Designing a minibinder against a DUF3310 domain-containing protein

The target, a DUF3310 domain-containing protein from Hyphomicrobiales: MTHRHIDPKGWTLAKIDDVIGYGGLPAWLELRDAVRSDPNLLPKIRRIASHGTKHGEDIDAYRFWLNIADHLEGEHKAKAAPVGE

The starting binder, 93 residues long: SEEEAREVAERAFRLKRALFAFVQKAFEEGPGEDPEASEEKAIAAGAFIKQVLREADSLERLRRSVREIKEELKRIFGVGDEEIEEVIERAEQ

Folding the sequences together gives this model.
Amino acid sequence: MTHRHIDPKGWTLAKIDDVIGYGGLPAWLELRDAVRSDPNLLPKIRRIASHGTKHGEDIDAYRFWLNIADHLEGEHKAKAAPVGE
Amino acid sequence: SEEEAREVAERAFRLKRALFAFVQKAFEEGPGEDPEASEEKAIAAGAFIKQVLREADSLERLRRSVREIKEELKRIFGVGDEEIEEVIERAEQ
């Protein structure tokens, strides 16, 4: 098994903000893929997007990502639903 | 001019808001058989709208951008011209 370089920075709040506000299609898809691999990114996205809908230069992009985050979180909860619900 | 740049920016913001709402509605109402494909379509459409409208720096380029967005949304969501034209017309009011 070959070693792979591990990126120690990960998905910071600043990186998420850059992606949502200034990123293009490849960056947006990369963020979506990251959330699917690590749902713990959702709180960071919500924090950034909530702030951006009030203060960002591209309010609509941040609002759009709030809605995407809601959908992605709903998918995770549905998959994790306990037996007998 | 500064006045034209402001006009372009204002129109681009109104169009982006209306088009994002359209994409959002299409995403929420039609996840259908494959939710992951529906999410990818919505994200692709949103990113395309954002980039093309950001690059529009004149009224001529804005009109060109609108034509590009119409074609791309028809391709992505399989909708007709009437549906997209209605969204654009509302944004101009």
């Amino acid at each position: 098994m070959t070693h792979r370089h591990i990126d120690p920075k990960g998905w910071t709040l600043a990186k998420i903000d850059d992606v949502i506000g200034y990123g293009g299609l490849p960056a947006w898809l990369e963020l979506r893929d990251a959330v699917r691999s690590d749902p713990n990114l959702l709180p960071k996205i919500r924090r950034i997007a909530s702030h951006g809908t009030k203060h960002g230069e591209d309010i609509d992009a941040y609002r759009f990502w709030l809605n995407i985050a809601d959908h992605l979180e709903g998918e995770h909860k549905a998959k994790a639903a306990p037996v007998g619900e | 001019s500064e006045e034209e740049a402001r006009e372009v920016a204002e129109r681009a913001f109104r169009l982006k808001r209306a088009l994002f709402a359209f994409v959002q509605k299409a995403f929420e109402e039609g996840p259908g058989e494959d939710p992951e494909a529906s999410e990818e379509k919505a994200i692709a459409a949103g990113a395309f709208i954002k980039q093309v409208l950001r690059e529009a720096d004149s009224l001529e380029r804005l009109r060109r951008s609108v034509r590009e967005i119409k074609e791309e949304l028809k391709r992505i969501f399989g909708v007709g011209d009437e549906e997209i034209e209605e969204v654009i017309e509302r944004a101009e009011q």

The site on the target is mostly helical. Leu25, Trp28, Leu29, Phe64 and Ile68 form a hydrophobic surface, bordered by Arg32 and Arg36, by Asp58 and Asp60, by Asn67 and His71, and by a loop around Gly23. The binder covers it with its first two helices. All structures and outcomes here are computed, and no affinity has been measured. Each variant is made from the best design so far and compared with it. Mutations are always in the binder, and the residues they contact are the target's.

We begin with Val23Arg + Glu39Gln. Val23 rests against the target's Phe64, while Glu39 forms a salt bridge with Arg36. If these mutations are introduced, binding is predicted to weaken. The variant cannot be placed reliably on the target. A charge beside an aromatic ring and a lost ion pair could each be costly, and their effects cannot be separated here.

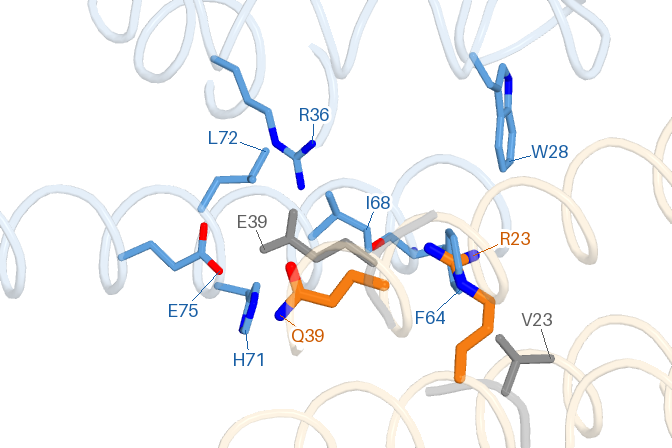
Val23Arg + Glu39Gln laid onto the earlier design's pose near the target's Phe64 and Arg36, with old side chains gray, new ones orange and target residues blue. Dashes in these pictures mark polar contacts in a single prediction; only those that persist from model to model count as bonds in the text.

In Phe27Thr + Ala42Arg, the original Phe27 lies against the target's Ile68 and His71, and Ala42 just grazes Phe64. This variant looks like neither a better nor a worse binder in the prediction, and it is not kept. Thr27 makes no lasting contact, but Arg42 reaches Phe64 and His71. The long arginine may make up for the missing ring.

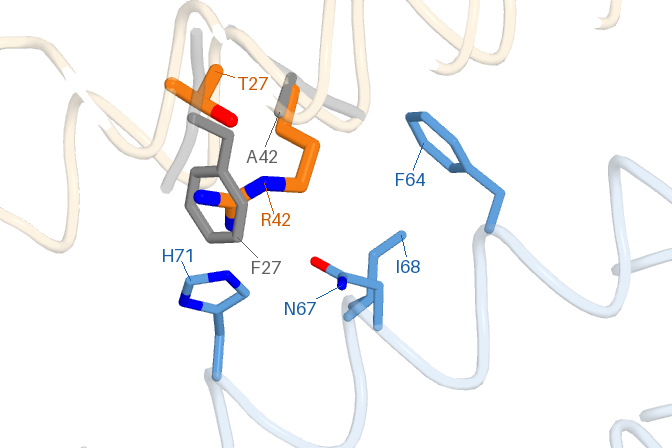
Phe27Thr + Ala42Arg with the target's Phe64, Asn67, Ile68 and His71.

Ala47Lys replaces a methyl group that sits against the target's Leu25 and Trp28. Following this mutation, the target is expected to be bound less well. No dependable arrangement of the complex emerges. Perhaps a positive charge is hard to accommodate so close to these hydrophobic side chains.

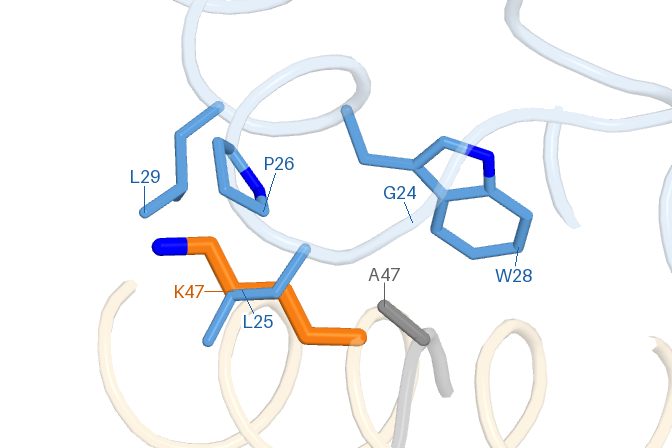
Ala47Lys laid onto the earlier design's pose, beside the target's Leu25 and Trp28.

Glu28Asp shortens an acidic side chain on the first helix that has no consistent contact with the target. The computed outcome is a much tighter binder, which becomes the best design so far. Asp28 has no consistent contact in this model either. Elsewhere, the binder's Phe20 gains the target's Trp28, and Ala42 replaces Val23 against Phe64. These small shifts do not readily explain so large a gain.

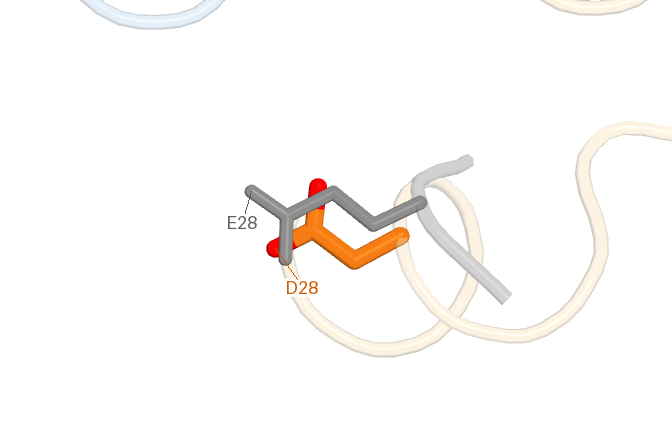
Glu28Asp, with no target residue close enough to be drawn.

Next comes Phe20Val + Gln24Asn. Phe20 spans the target's Trp28, Asp60 and Phe64, and Gln24 hydrogen-bonds to Asn67. The prediction is that these mutations may render the binder far less potent. Its position on the target becomes uncertain. Both replacements are shorter and may fail to reach their partners, although we cannot tell which matters more.

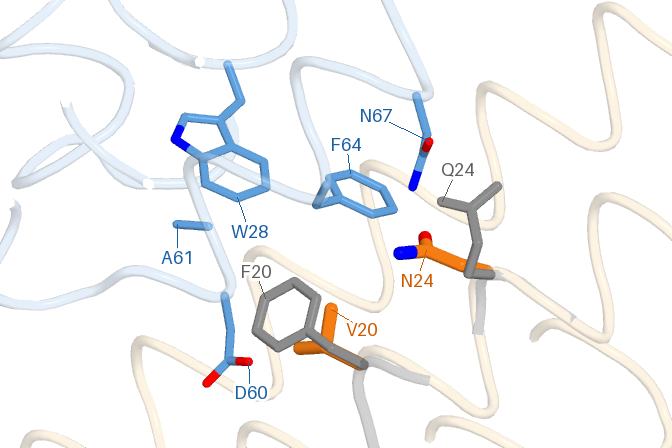
Phe20Val + Gln24Asn laid onto the earlier design's pose, with the target's Trp28, Asp60, Phe64 and Asn67.

Phe27Tyr + Lys50Arg makes two conservative exchanges. Phe27 touches the target's Ile68 and His71. Lys50 hydrogen-bonds to the backbone of Gly21 and Gly23 and lies against Trp28 and Asp58. Probably, by the model, the pair leaves the binder holding the target less tightly. Yet Tyr27 keeps the ring's contacts, and Arg50 adds a backbone hydrogen bond to Ile20 and a salt bridge to Asp58. The cost may lie elsewhere, since the binder's Phe20 loses Trp28 and Gln24 loses its bond to Asn67. New polar contacts do not guarantee a better design.

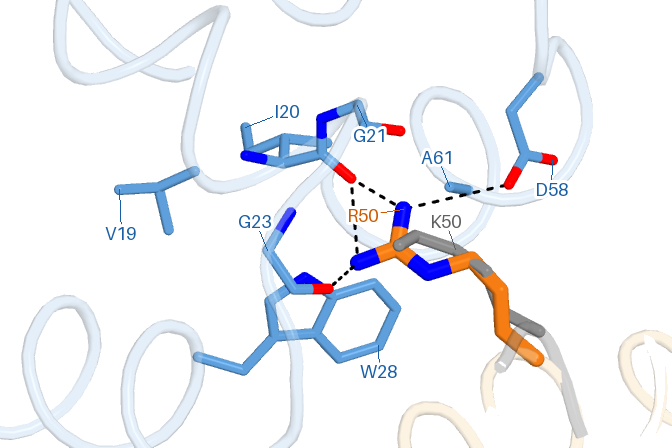
Lys50Arg with the target's Ile20, Gly21, Gly23, Trp28 and Asp58.

Phe20Met + Ala47Gln changes two residues that both touch the target's Trp28. Phe20 also meets Asp60 and Phe64, and Ala47 meets Leu25. With these mutations, binding is predicted to improve, and both are carried forward. Met20 gives up Trp28 but keeps Asp60 and Phe64. Gln47 retains Leu25 and Trp28, adds Gly24 and hydrogen-bonds to the backbone of Gly23, a bond that Lys50 loses. The binder's Asp28 now bonds to Asn67 as well. Position 47 evidently has room for a longer neutral side chain, which suggests that lysine's problem was its charge. Neither mutation can be credited alone.

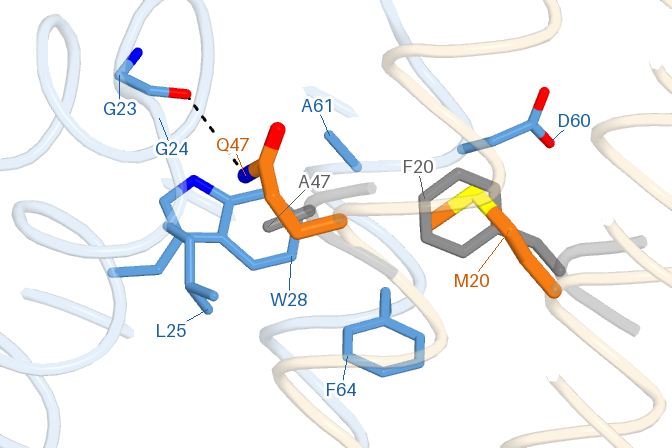
Phe20Met + Ala47Gln with the target's Gly23, Gly24, Leu25, Trp28, Asp60 and Phe64.

Now consider Glu39Met + Ile43Ala. Glu39 at this stage pairs with the target's Arg32 and Arg36, and Ile43 nestles among Trp28, Leu29, Arg32 and Ile68. The variant looks like a much worse binder in the calculation. It has no well-defined binding position. Removing the charge and hollowing out the hydrophobic center are both plausible causes.

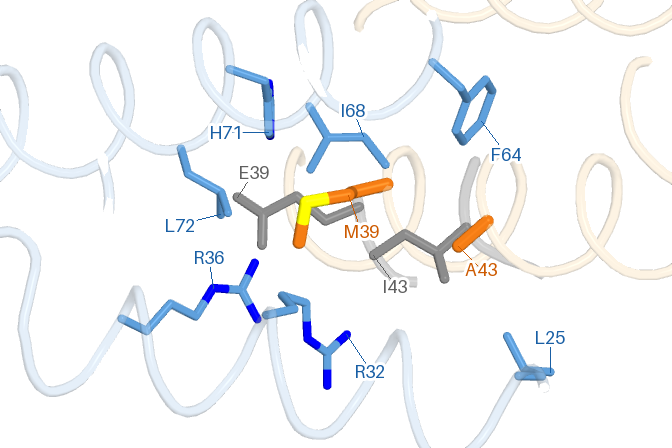
Glu39Met + Ile43Ala with the target's Arg32, Arg36, Phe64 and Ile68.

Glu40Asp shortens a side chain that lies along the target's Arg32 and forms a salt bridge with it. Following this mutation, the modelled binding is weaker. Asp40 keeps the salt bridge but loses the close packing, and the binder's Glu36 loses its backbone hydrogen bond to Arg32. Length therefore seems to matter here along with charge.

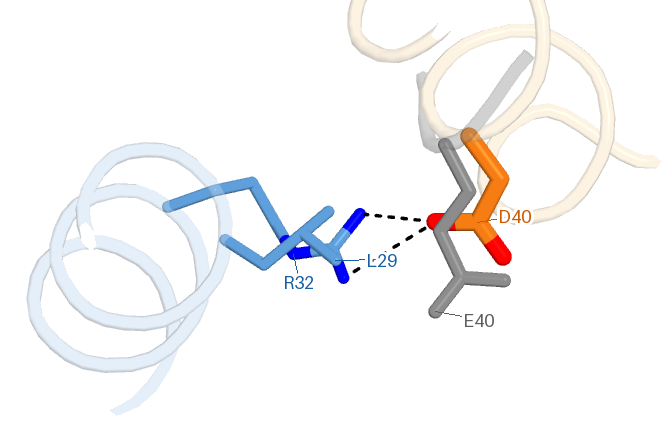
Glu40Asp with the target's Leu29 and Arg32.

Ile43Tyr alters the residue enclosed by the target's Trp28, Leu29, Arg32 and Ile68. The predicted result is a far looser binder. No trustworthy complex is obtained. A large, rigid ring with a hydroxyl probably cannot fit the space that isoleucine fills.

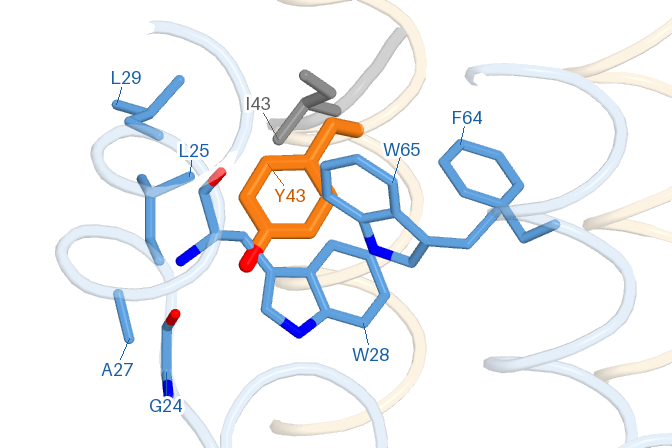
Ile43Tyr laid onto the earlier design's pose, near the target's Leu25, Trp28, Leu29 and Phe64.

Asp28Gln changes a residue that by now hydrogen-bonds to the target's Asn67 and His71. According to the model, it may render the binder less potent. Gln28 only brushes Asn67, and a restored bond from Gln24 to Asn67 does not make up the difference. The short carboxylate appears better placed to accept hydrogen bonds here than the longer amide.

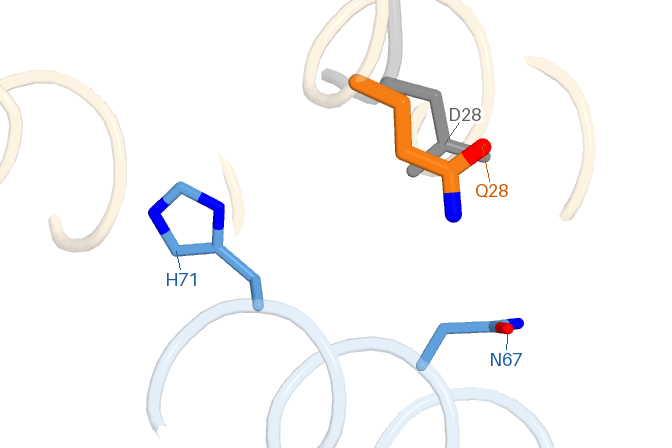
Asp28Gln with the target's Asn67 and His71.

Asp28Glu + Glu36Asn again changes the partner of the target's Asn67 and His71. Glu36, for its part, has a salt bridge to Arg36 and a backbone hydrogen bond to Arg32. The pair probably leaves the binder attached much less tightly, the computation suggests. Glu28 has no stable contact, Asn36 offers Arg36 a hydrogen bond in place of the salt bridge, and Glu39 loses its ion pair with Arg32. The earlier preference for aspartate at 28 suggests that this reversal contributes, and the lost charge at 36 may add to it.

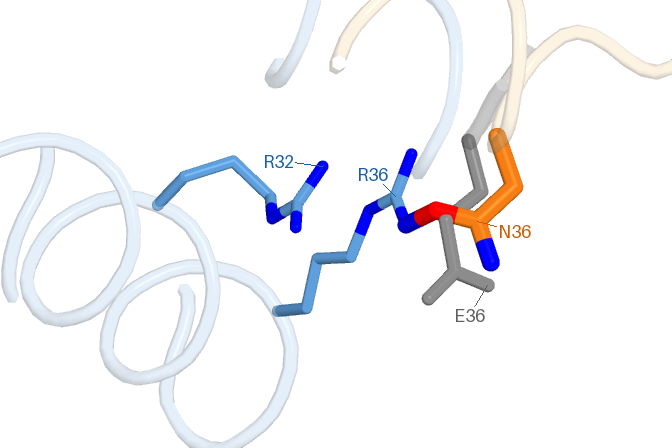
Glu36Asn with the target's Arg32 and Arg36.

Glu36Tyr changes that same partner of the target's Arg32 and Arg36 on its own. If it is introduced, binding is expected to weaken sharply. The model no longer settles on a clear complex. As with asparagine, the salt bridge to Arg36 cannot form, and the ring's bulk may be a further burden.

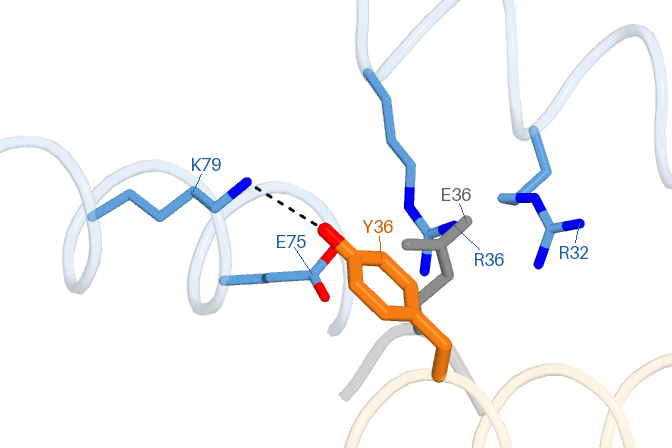
Glu36Tyr with the target's Arg32, Arg36, Glu75 and Lys79.

Gly30Ser lies in the loop between the binder's first two helices, where the glycine has no regular contact with the target. This variant looks like a better binder in the prediction, and it is kept. Ser30 makes no regular contact either, but Gln24 gains a hydrogen bond to the backbone of the target's Phe64. Serine may restrain the loop and help seat the helices, though the contacts do not establish this.

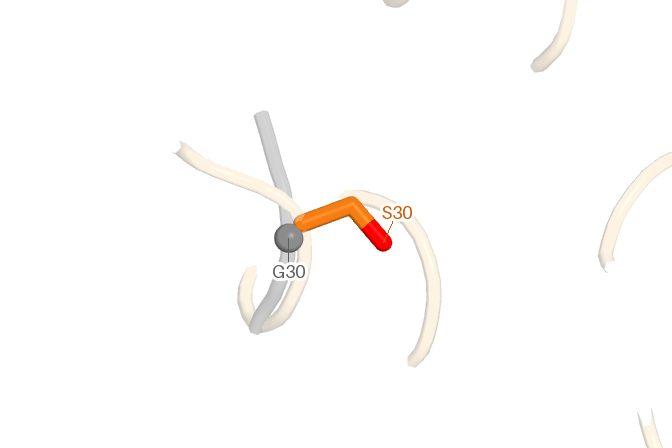
Gly30Ser, with no target residue near enough to be drawn.

Glu39Gln, now made alone, neutralizes a side chain that pairs with the target's Arg32 and Arg36 but also sits near the like-charged Glu75. Following it, the target is predicted to be bound far less well. Gln39 hydrogen-bonds to Arg36 and Glu75, but the salt bridges are gone. Attraction to the arginines apparently outweighs repulsion from Glu75, consistent with both earlier variants that removed this charge.

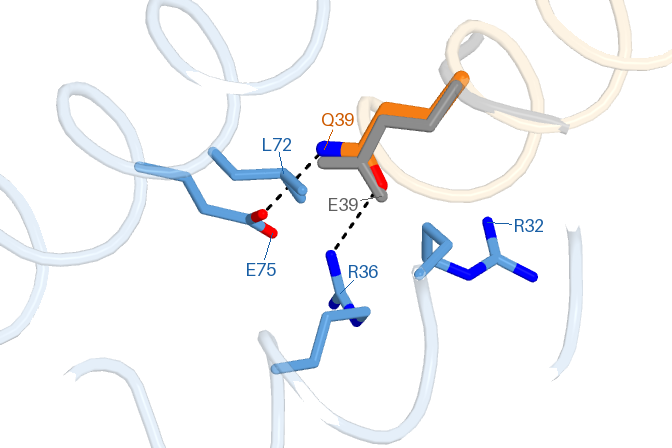
Glu39Gln with the target's Arg32, Arg36, Leu72 and Glu75.

Pro35Tyr replaces a proline near the start of the second helix that touches the target's Glu75. The computed outcome is a much looser binder. Tyr35 contacts His71 and Glu75 and hydrogen-bonds to the backbone of His71 and Leu72, while Glu36 loses its backbone bond to Arg32. The added contacts do not explain the decline, but proline may help set the shape of this end of the helix.

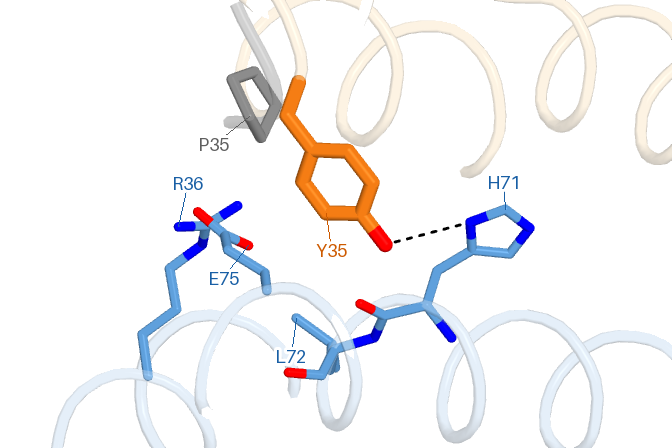
Pro35Tyr with the target's Arg36, His71, Leu72 and Glu75.

The best design overall carries Phe20Met + Glu28Asp + Gly30Ser + Ala47Gln. Its interface is modelled with confidence, and it is predicted to bind far better than the starting design.

Its sequence: SEEEAREVAERAFRLKRALMAFVQKAFDESPGEDPEASEEKAIAAGQFIKQVLREADSLERLRRSVREIKEELKRIFGVGDEEIEEVIERAEQ

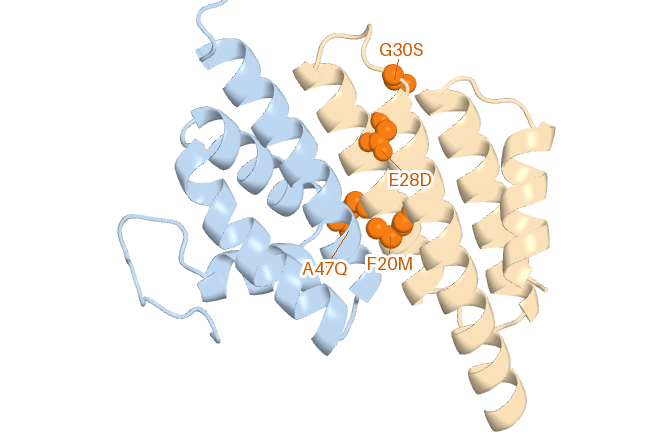
The whole final complex, with the target pale blue, the binder pale orange and the side chains that differ from the start as orange spheres.

The predictions favor a binder with a closely fitted hydrophobic center. Ile43 fills the space by the target's Trp28, Leu29 and Ile68, while Met20 and Val23 cover Phe64, and Phe27 covers Ile68 and His71. Around this center they favor glutamates at 36, 39 and 40 facing the target's arginines, and a short aspartate at 28 for Asn67 and His71. Gln47, adopted together with Met20, and Lys50 engage the backbone of the target's glycine-rich stretch, and Lys16, Arg17 and Lys50 complement its Asp58 and Asp60. Serine at 30 and proline at 35 are also preferred, possibly for the binder's own shape.

The changes to avoid, on these predictions, are neutralizing 36 or 39, shortening 40, lengthening 28, placing tyrosine at 35 or 43, and placing lysine at 47. Shortening 20 and 24 together is also disfavored. Extra contacts are no guide on their own, since a variant can gain them and still lose predicted affinity.